Shaping a nanobody against a Holophaga antibiotic biosynthesis monooxygenase

The nanobody covers a surface of Holophaga antibiotic biosynthesis monooxygenase where a helical stretch, bearing charged and hydrophobic side chains, lies beside a loop and a strand. All structures and outcomes here are computational predictions from a structural model, plausible but not measured.

Target: MIAIVANLHARPGEAPGLEAALRTMVRESCQEPGTLAYGFCREGDAFVVTEYYADESACKAHSEGPALKAFFGKAAPLLADAPVIFQAPLVDGFGFGAPKAH

Starting nanobody: QVQLQESGGGLVQAGGSLRLSCAASGSLLPDMKMDWDRQAPGKQRELVATIKPGDGIKYADSVKGRFTISRDNAKNTVYLQMNSLKPEDTAVYYCNAMVKLTDNMYALYWGQGTQVTVSS

Here is the predicted structure of the unmutated complex.
């Protein structure tokens, strides 16, 4: 299982557009078989995305997939800074077998 | 902080050539994975070419033998030489970078894009 935490920062006034793009990303990621969980939170212009994948192959399928490419096309002009991504094997956790509701 | 700027796009007749440039500031190119993507109107963005640390190179099947990715470390610039251009190569071309910060952390960068138009 692979975990990702992504830090994004919207330009002033662009946070609503970035949130809309991330809501689309949540719906599209829900359709990906190997994506176990995908969510985000927001405080002002700061966004944190939390992502969990079944294995490295599933993680690669998401990172090279059409949903993420479409997201960057919409989001790139909205960002103040480069996204910073933490990615590692999950050491411990629970709740990843829950049915997806989107 | 890395900043990417594409240039070299324009209008060209079919069979012609263009060279795209992606100038990177603030970091050394050998430490970055660099991609050229393209997006035609009404189409999904697609990978065109990749150059990885250690000069690993990959191309999309639709451009193999016609396009060449290269880098000039002295100028901190990645190039896409596009030969034998076809109308279906018409798109906005974007450069993207992945900069490894640690074994488990990286930053993503992208350029603003440059328009390539190939007329018949």
């Amino acid at each position: 299982m692979i975990a990702i935490v992504a830090n994004l920062h919207a330009r002033p006034g662009e946070a609503p557009g970035l949130e809309a793009a991330l809501r689309t990303m949540v719906r599209e990621s829900c359709q990906e078989p190997g994506t176990l969980a995908y969510g985000f939170c927001r405080e002002g212009d700061a966004f944190v995305v939390t992502e969990y994948y079944a294995d490295e192959s599933a993680c690669k399928a998401h990172s090279e997939g059409p949903a993420l490419k479409a997201f960057f096309g919409k989001a790139a002009p909205l960002l103040a800074d480069a996204p910073v991504i933490f990615q590692a094997p999950l050491v411990d956790g629970f709740g990843f077998g829950a049915p997806k509701a989107h | 902080q890395v900043q990417l700027q594409e240039s070299g796009g324009g209008l060209v007749q079919a069979g012609g050539s263009l060279r795209l440039s992606c100038a990177a500031s603030g970091s050394l190119l050998p430490d970055m994975k660099m991609d050229w993507d393209r997006q035609a109107p009404g189409k999904q963005r697609e990978l065109v070419a990749t150059i990885k640390p250690g000069d690993g190179i990959k191309y999309a099947d639709s451009v193999k033998g016609r396009f060449t990715i290269s880098r000039d470390n002295a100028k901190n610039t990645v190039y896409l030489q596009m030969n034998s251009l076809k109308p279906e190569d018409t798109a906005v071309y974007y450069c993207n970078a992945m900069v490894k910060l640690t074994d488990n952390m990286y930053a993503l960068y992208w350029g603003q894009g440059t328009q390539v138009t190939v007329s018949s």

Numbering is sequential along each chain, with no antibody scheme. Mutations are always in the binder, whose variable loops are CDR1, CDR2 and CDR3. Each variant is made from, and compared with, the best design so far.

Problem: K58 in CDR2 has no steady target contact, while M105 in CDR3 packs on target F86. What does K58→R/M105→V do?

Solution: The modelled interaction gets stronger, and both mutations are kept. R58 forms a salt bridge with target E64 and rests against the like-charged K60, while V105 only grazes the strand. Binder D35 gains a salt bridge to target K69, and binder Y106 loses its hydrogen bond to target Q87. The new charge pairs may outweigh the losses.

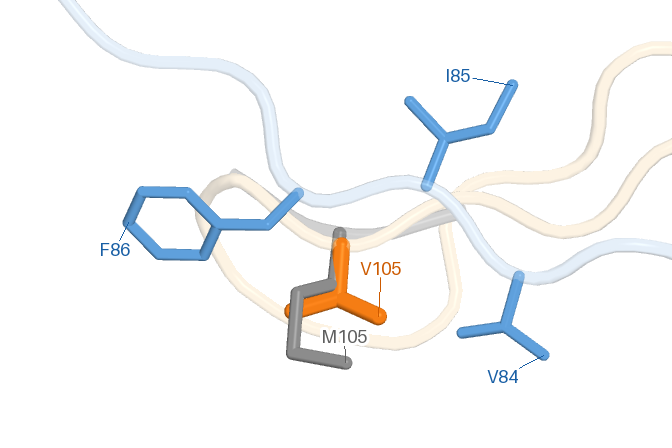
M105→V beside target V84, I85 and F86, with the old side chain gray, the new one orange and the target blue. Here and below, any dashes link polar atoms that lie close in one sampled model; the text follows the consensus of the predictions, so the two can differ.

Problem: K52 in CDR2 lies near the like-charged target K60. N104 in CDR3 packs on target F86 and hydrogen-bonds to the Q87 backbone through both its backbone and its side chain. How does K52→Y/N104→H fare?

Solution: It is a far poorer predicted binder. The model cannot place it reliably, so neither mutation can yet be singled out.

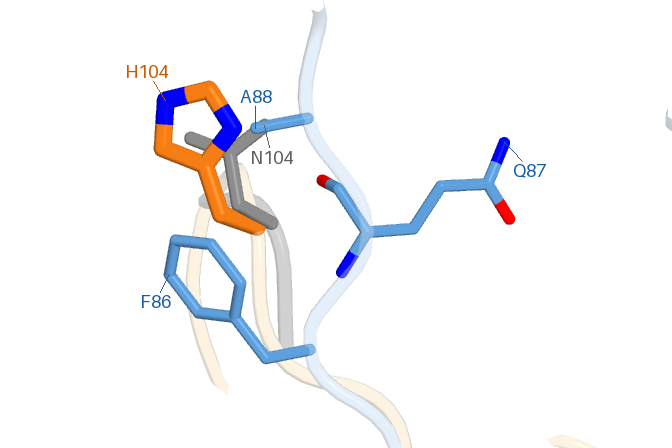
N104→H beside target F86, Q87 and A88.

Problem: K33 in CDR1 brushes target S63 and E64, and N104 holds the strand at Q87. What follows from K33→D/N104→D?

Solution: The pair is expected to hurt. D33 makes no steady contact. D104 keeps the packing and backbone pairing but loses the other hydrogen bond to Q87, probably because aspartate has no side-chain donor. An acid near target E64 may also be unfavorable.

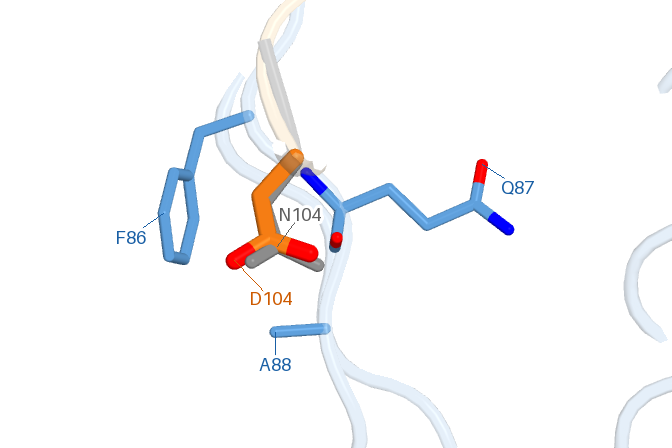
N104→D with target F86, Q87 and A88.

Problem: In CDR3, A107 grazes target P83, while L108 packs on target F72 and I85 and pairs with the P83 backbone. What about A107→G/L108→K?

Solution: This variant comes out far behind in the prediction, with no dependable pose. Lysine brings charge to a hydrophobic patch and glycine may loosen the loop; either could be responsible.

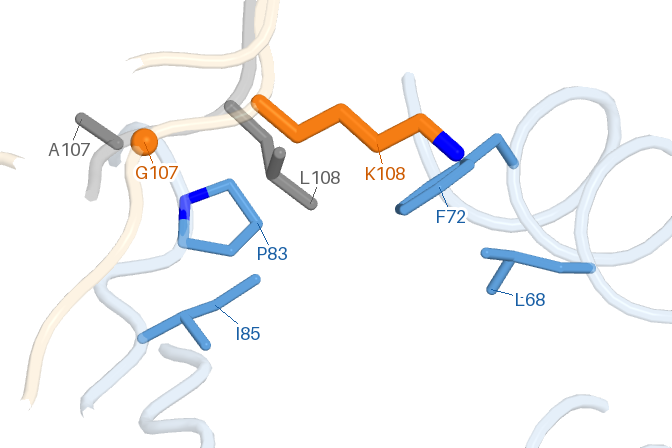
A107→G/L108→K, laid onto the earlier design's pose, near target F72, P83 and I85.

Problem: P30 in CDR1 has no steady contact, K52 is near target K60, and N104 bonds to target Q87. How does P30→E/K52→Y/N104→H compare?

Solution: It is predicted to be very harmful, and its placement is uncertain. Adding E30 does not rescue the Y52 and H104 combination.

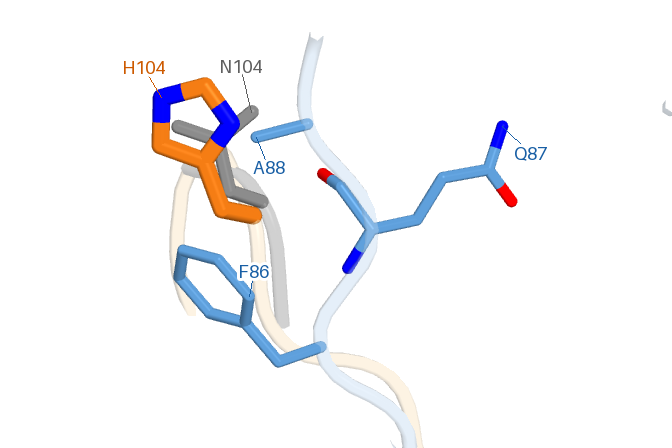
N104→H next to target F86, Q87 and A88.

Problem: D35 in CDR1 forms a salt bridge with target K69, and Y109 in CDR3 packs on target A82. What is the effect of D35→S/Y109→F?

Solution: The modelled interaction gets much weaker, and no clear pose emerges. Serine cannot supply the charge that paired with K69, a plausible cause, though the lost tyrosine hydroxyl may also matter.

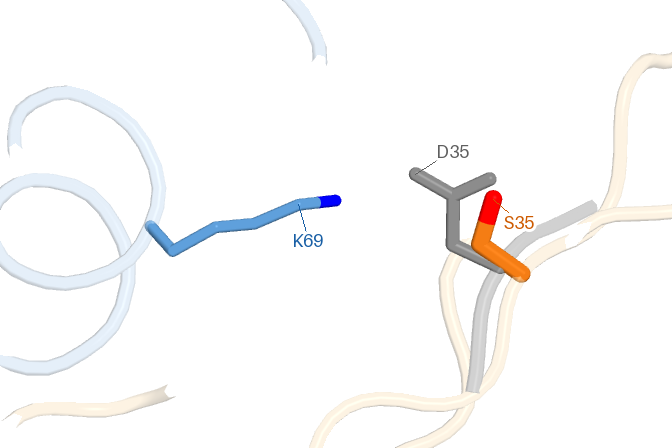
D35→S, laid onto the earlier design's pose, beside target K69.

Problem: Binder R58 pairs with target E64, L108 packs on target F72 and I85, and Y109 on target A82. What does R58→K/L108→K/Y109→S do?

Solution: It is expected to hurt badly, and the model finds no convincing arrangement. Position 58 regains a lysine that made no steady contact, while CDR3 loses hydrophobic surface, so the damage may be shared.

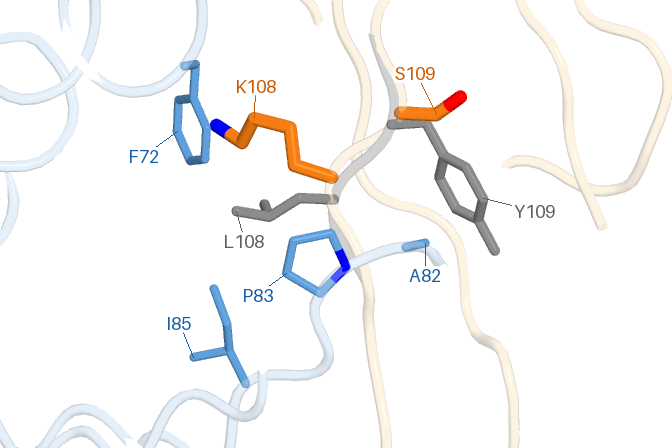
L108→K/Y109→S, laid onto the earlier design's pose, with target F72, A82, P83 and I85.

Problem: L28 and P30 in CDR1 make no steady contact, whereas N104 engages target F86 and Q87. How does L28→V/P30→E/N104→H fare?

Solution: The set is predicted to be harmless, but without a gain it is not kept. V28 and E30 stay clear of the target. H104 preserves the Q87 bonds and adds packing on target A88. Since histidine is tolerated here, K52→Y becomes the likely cause of the earlier setbacks that included it.

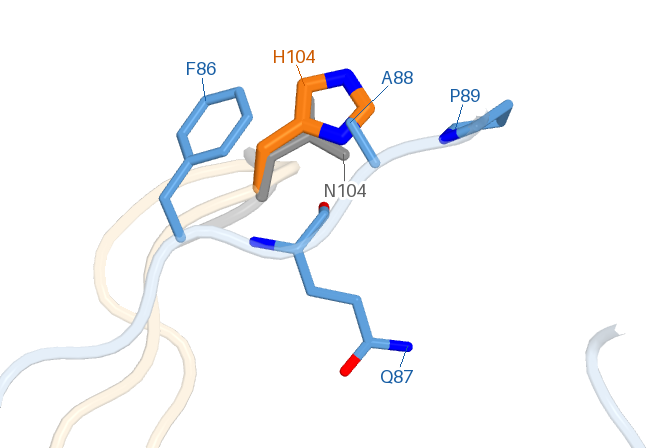
N104→H alongside target F86, Q87, A88 and P89.

Problem: N104 bonds to the target Q87 backbone, and V105 lightly touches target V84, I85 and F86. What comes of N104→D/V105→Y?

Solution: The result is a poorer predicted binder. Y105 packs on F86, but D104 again drops a hydrogen bond to Q87. That recurring loss suggests position 104 needs a donor, although aspartate is never tested alone.

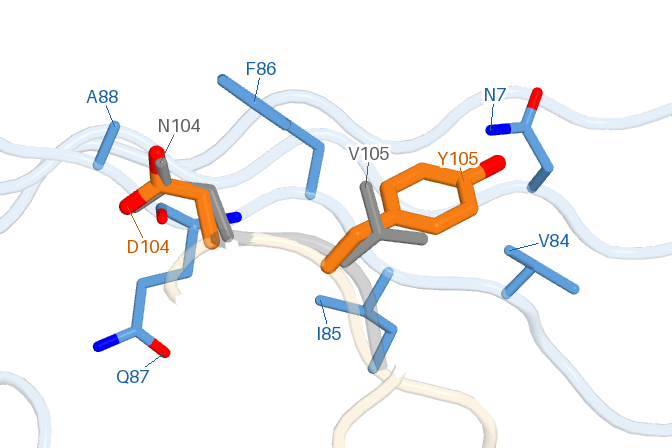
N104→D/V105→Y along the target strand from V84 to A88.

Problem: V105 grazes the target strand, and L108 packs on target F72 and I85. What happens with V105→I/L108→Y?

Solution: The prediction hardly moves, and neither mutation is adopted. I105 touches as lightly as valine. Y108 loses the packing but retains backbone pairing with target P83, so leucine's particular side-chain contacts appear dispensable here.

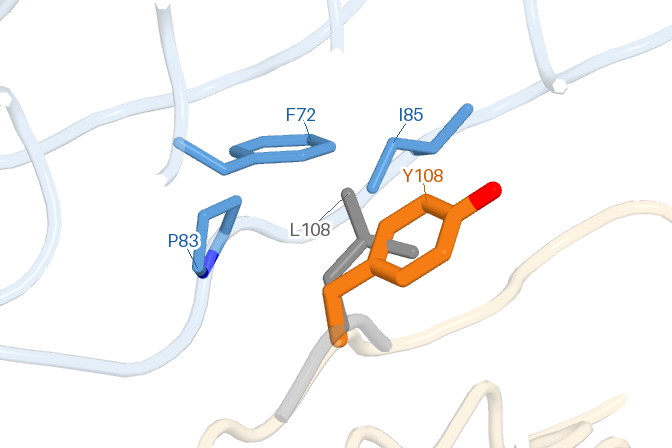
L108→Y near target F72, P83 and I85.

Problem: T102 in CDR3 has no steady contact, and N104 lies against target F86 and Q87. How does T102→R/N104→H compare?

Solution: It comes out ahead in the prediction and becomes the best design so far. H104 again keeps the Q87 bonds and reaches target A88, while R102 makes no steady contact. Because H104 gave no gain in an earlier combination, the contacts do not fully explain this one.

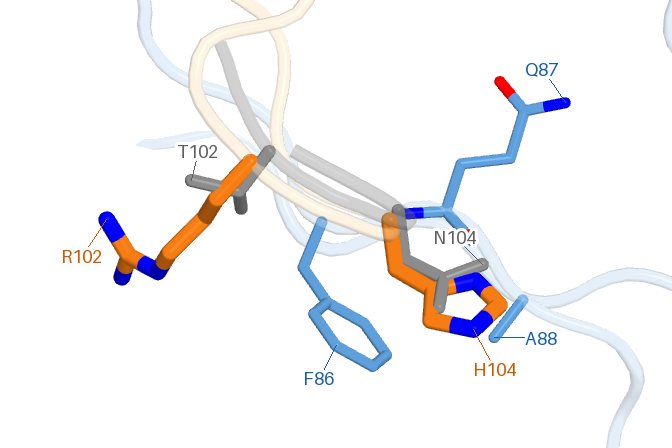
T102→R/N104→H with target F86, Q87 and A88.

Problem: Neither P30 in CDR1 nor K100 in CDR3 steadily touches the target. What does P30→E/K100→R do?

Solution: The modelled interaction stays about the same, and the pair is set aside. Both new residues also remain out of contact, which probably explains the tolerance.

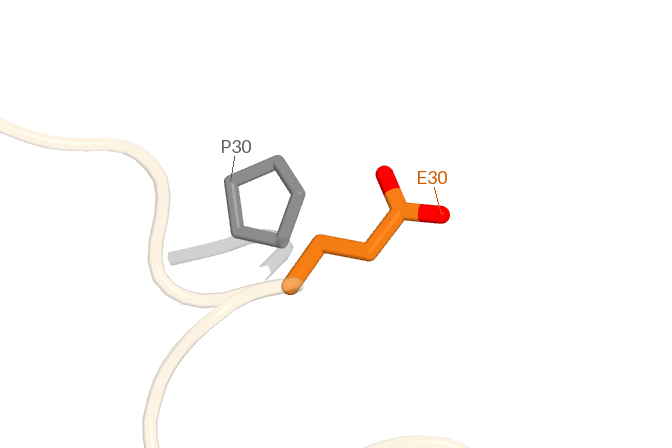
P30→E, with no target residue close enough to draw.

Problem: L101 in CDR3 packs on target V84, and L108 on target F72, P83 and I85. What about L101→G/L108→I?

Solution: These are predicted to be very harmful, leaving no trustworthy pose. Glycine removes the side chain that met V84 and adds flexibility, while isoleucine branches closer to the backbone than leucine. Either might disturb the loop.

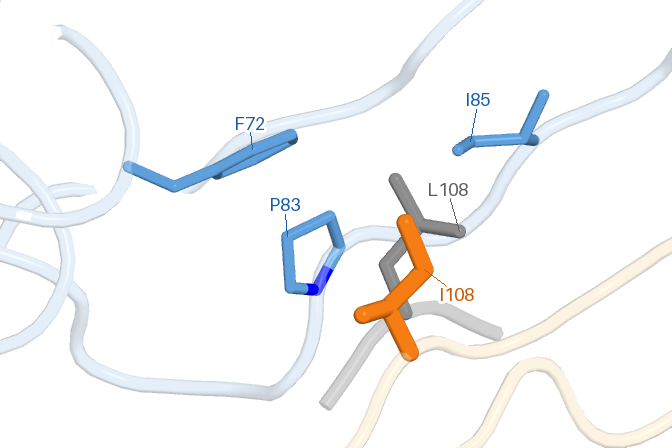
L108→I beside target F72, P83 and I85.

Problem: M98 in CDR3 brushes target I85 and Q87, while H104 packs on target F86 and A88 and bonds to Q87. How does M98→L/H104→G fare?

Solution: It falls far behind in the prediction and cannot be positioned with confidence. Glycine offers neither a ring for packing nor a side-chain donor, but leucine at 98 may contribute too.

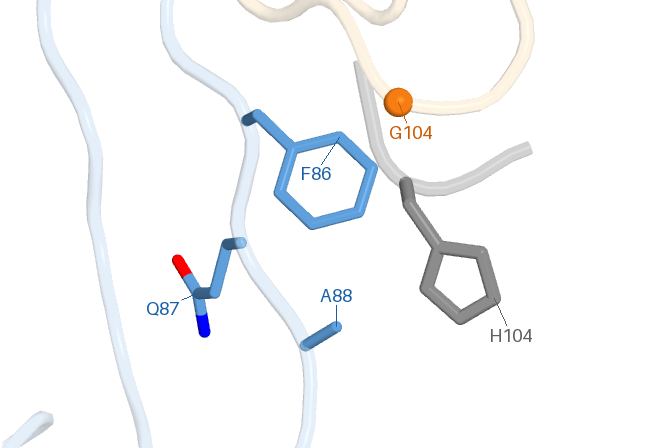
H104→G, laid onto the earlier design's pose, near target F86, Q87 and A88.

Problem: M32 in CDR1 and D103 in CDR3 lack steady contacts, and V105 grazes the target strand. What follows from M32→A/D103→E/V105→T?

Solution: The changes are expected neither to help nor to hurt, and are not kept. A32 and E103 make no steady contact, and T105, similar in size to valine, touches just as lightly. Binder K52 no longer sits close to target K60, with no evident benefit.

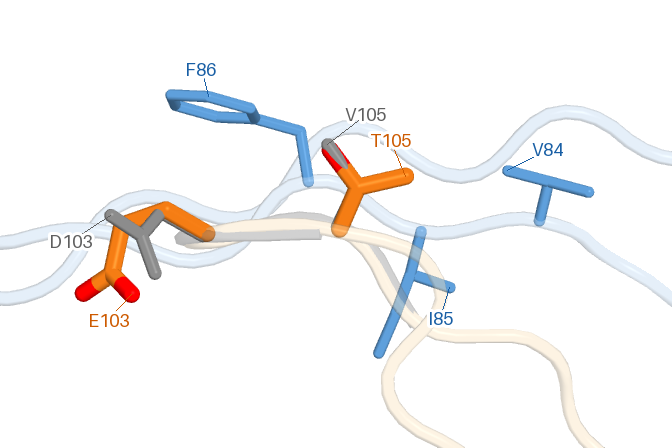
D103→E/V105→T with target V84, I85 and F86.

Problem: P53 in CDR2 has no steady contact, and M98 only brushes target I85 and Q87. What does P53→A/M98→L do?

Solution: The variant is a much poorer predicted binder, with no settled pose. Such sparse contacts do not explain it. Both variants carrying L98 fare badly, hinting that methionine supports the shape of CDR3, though proline may likewise brace CDR2.

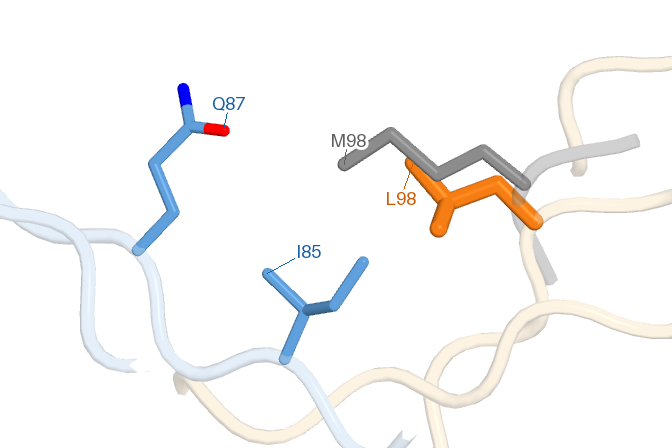
M98→L near target I85 and Q87.

Problem: P30 and M32 have no steady contacts, and V105 skims target V84, I85 and F86. How does P30→E/M32→A/V105→W compare?

Solution: It is predicted to be helpful, and all three mutations are carried forward. W105 packs across V84, I85 and F86, while E30 and A32 stay out of contact. Both of those appeared in neutral variants, so the broad tryptophan ring is the likeliest source of the gain.

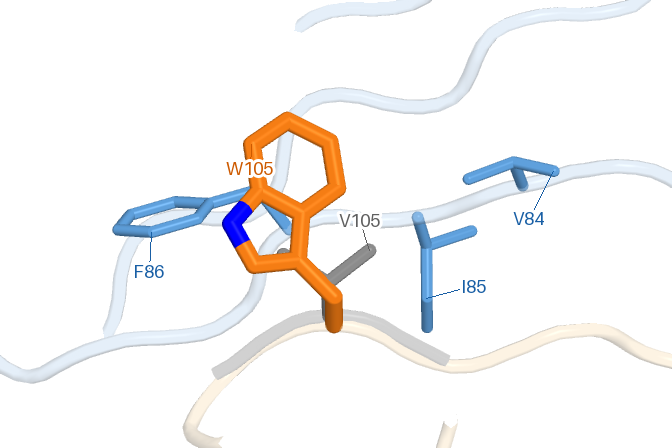
V105→W beside target V84, I85 and F86.

Problem: M34 in CDR1 has no steady contact, L101 now just touches target V84, and W105 packs along the strand. What comes of M34→N/L101→V/W105→V?

Solution: The modelled interaction gets weaker. N34 and V101 make no steady contact, V105 merely grazes the strand, and binder K33 loses a salt bridge to target E64. This fits a preference for tryptophan, though replacing the normally buried M34 could also unsettle CDR1.

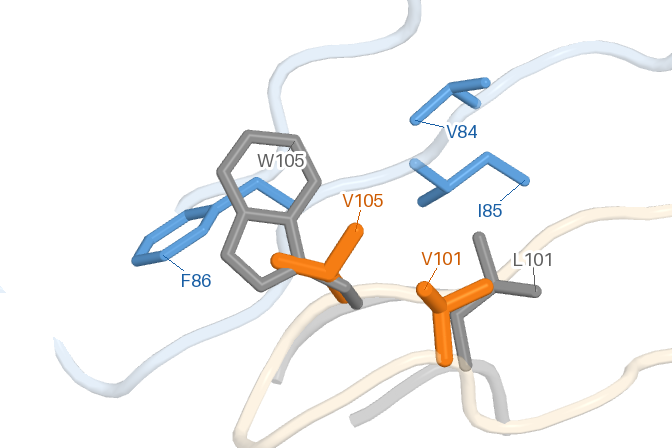
L101→V/W105→V with target V84, I85 and F86.

Problem: A107 grazes target P83, and L108 packs on target F72 and P83. What is the effect of A107→R/L108→S?

Solution: The pair is expected to hurt greatly. S108 keeps its backbone bond to P83 but loses the packing, and binder K33 loses its bridge to target E64. New packing by R107 on target A82 and by binder framework R45 on F72 does not compensate. Since tyrosine was tolerated without that packing, a small polar residue may instead leave the loop poorly supported, or R107 may shift it.

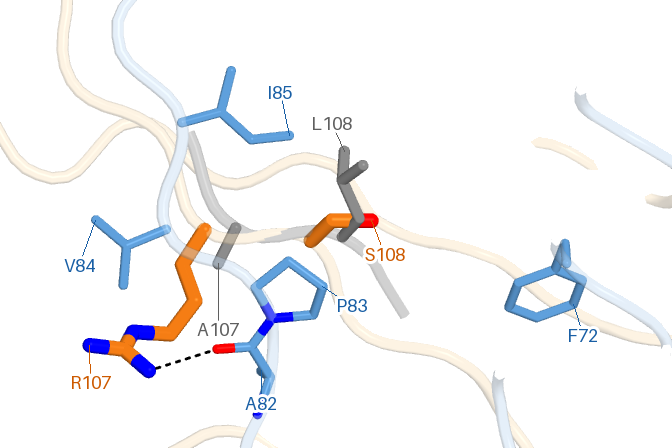
A107→R/L108→S near target F72, A82, P83, V84 and I85.

The best design overall carries P30→E/M32→A/K58→R/T102→R/N104→H/M105→W. It is a far better predicted binder than the start, with a moderately confident interface.

Final nanobody: QVQLQESGGGLVQAGGSLRLSCAASGSLLEDAKMDWDRQAPGKQRELVATIKPGDGIRYADSVKGRFTISRDNAKNTVYLQMNSLKPEDTAVYYCNAMVKLRDHWYALYWGQGTQVTVSS

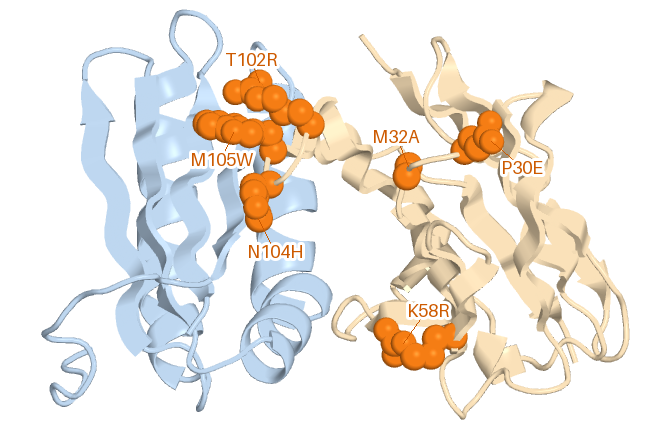
The final complex, with the target pale blue, the binder pale orange and side chains that differ from the start as orange spheres.

The predictions favor a CDR3 that runs along the target strand, with the backbones of binder 104, 106 and 108 pairing with target Q87, I85 and P83. Position 104 suits a hydrogen-bond donor, histidine or asparagine, and 105 does best with tryptophan spread over target V84 to F86. Position 108 accepts leucine or tyrosine. Binder Y109 covers target A82, and framework W110 packs on target F72, A76, L79 and P83.

On the helical side, the predictions favor complementary charges: binder K33 and R58 toward target E64, and acidic side chains at 35 and 37 near target K69. They argue against tyrosine at 52, leucine at 98, aspartate or glycine at 104, glycine at 101 or 107, and lysine, serine or isoleucine at 108, although each was tested only alongside other mutations.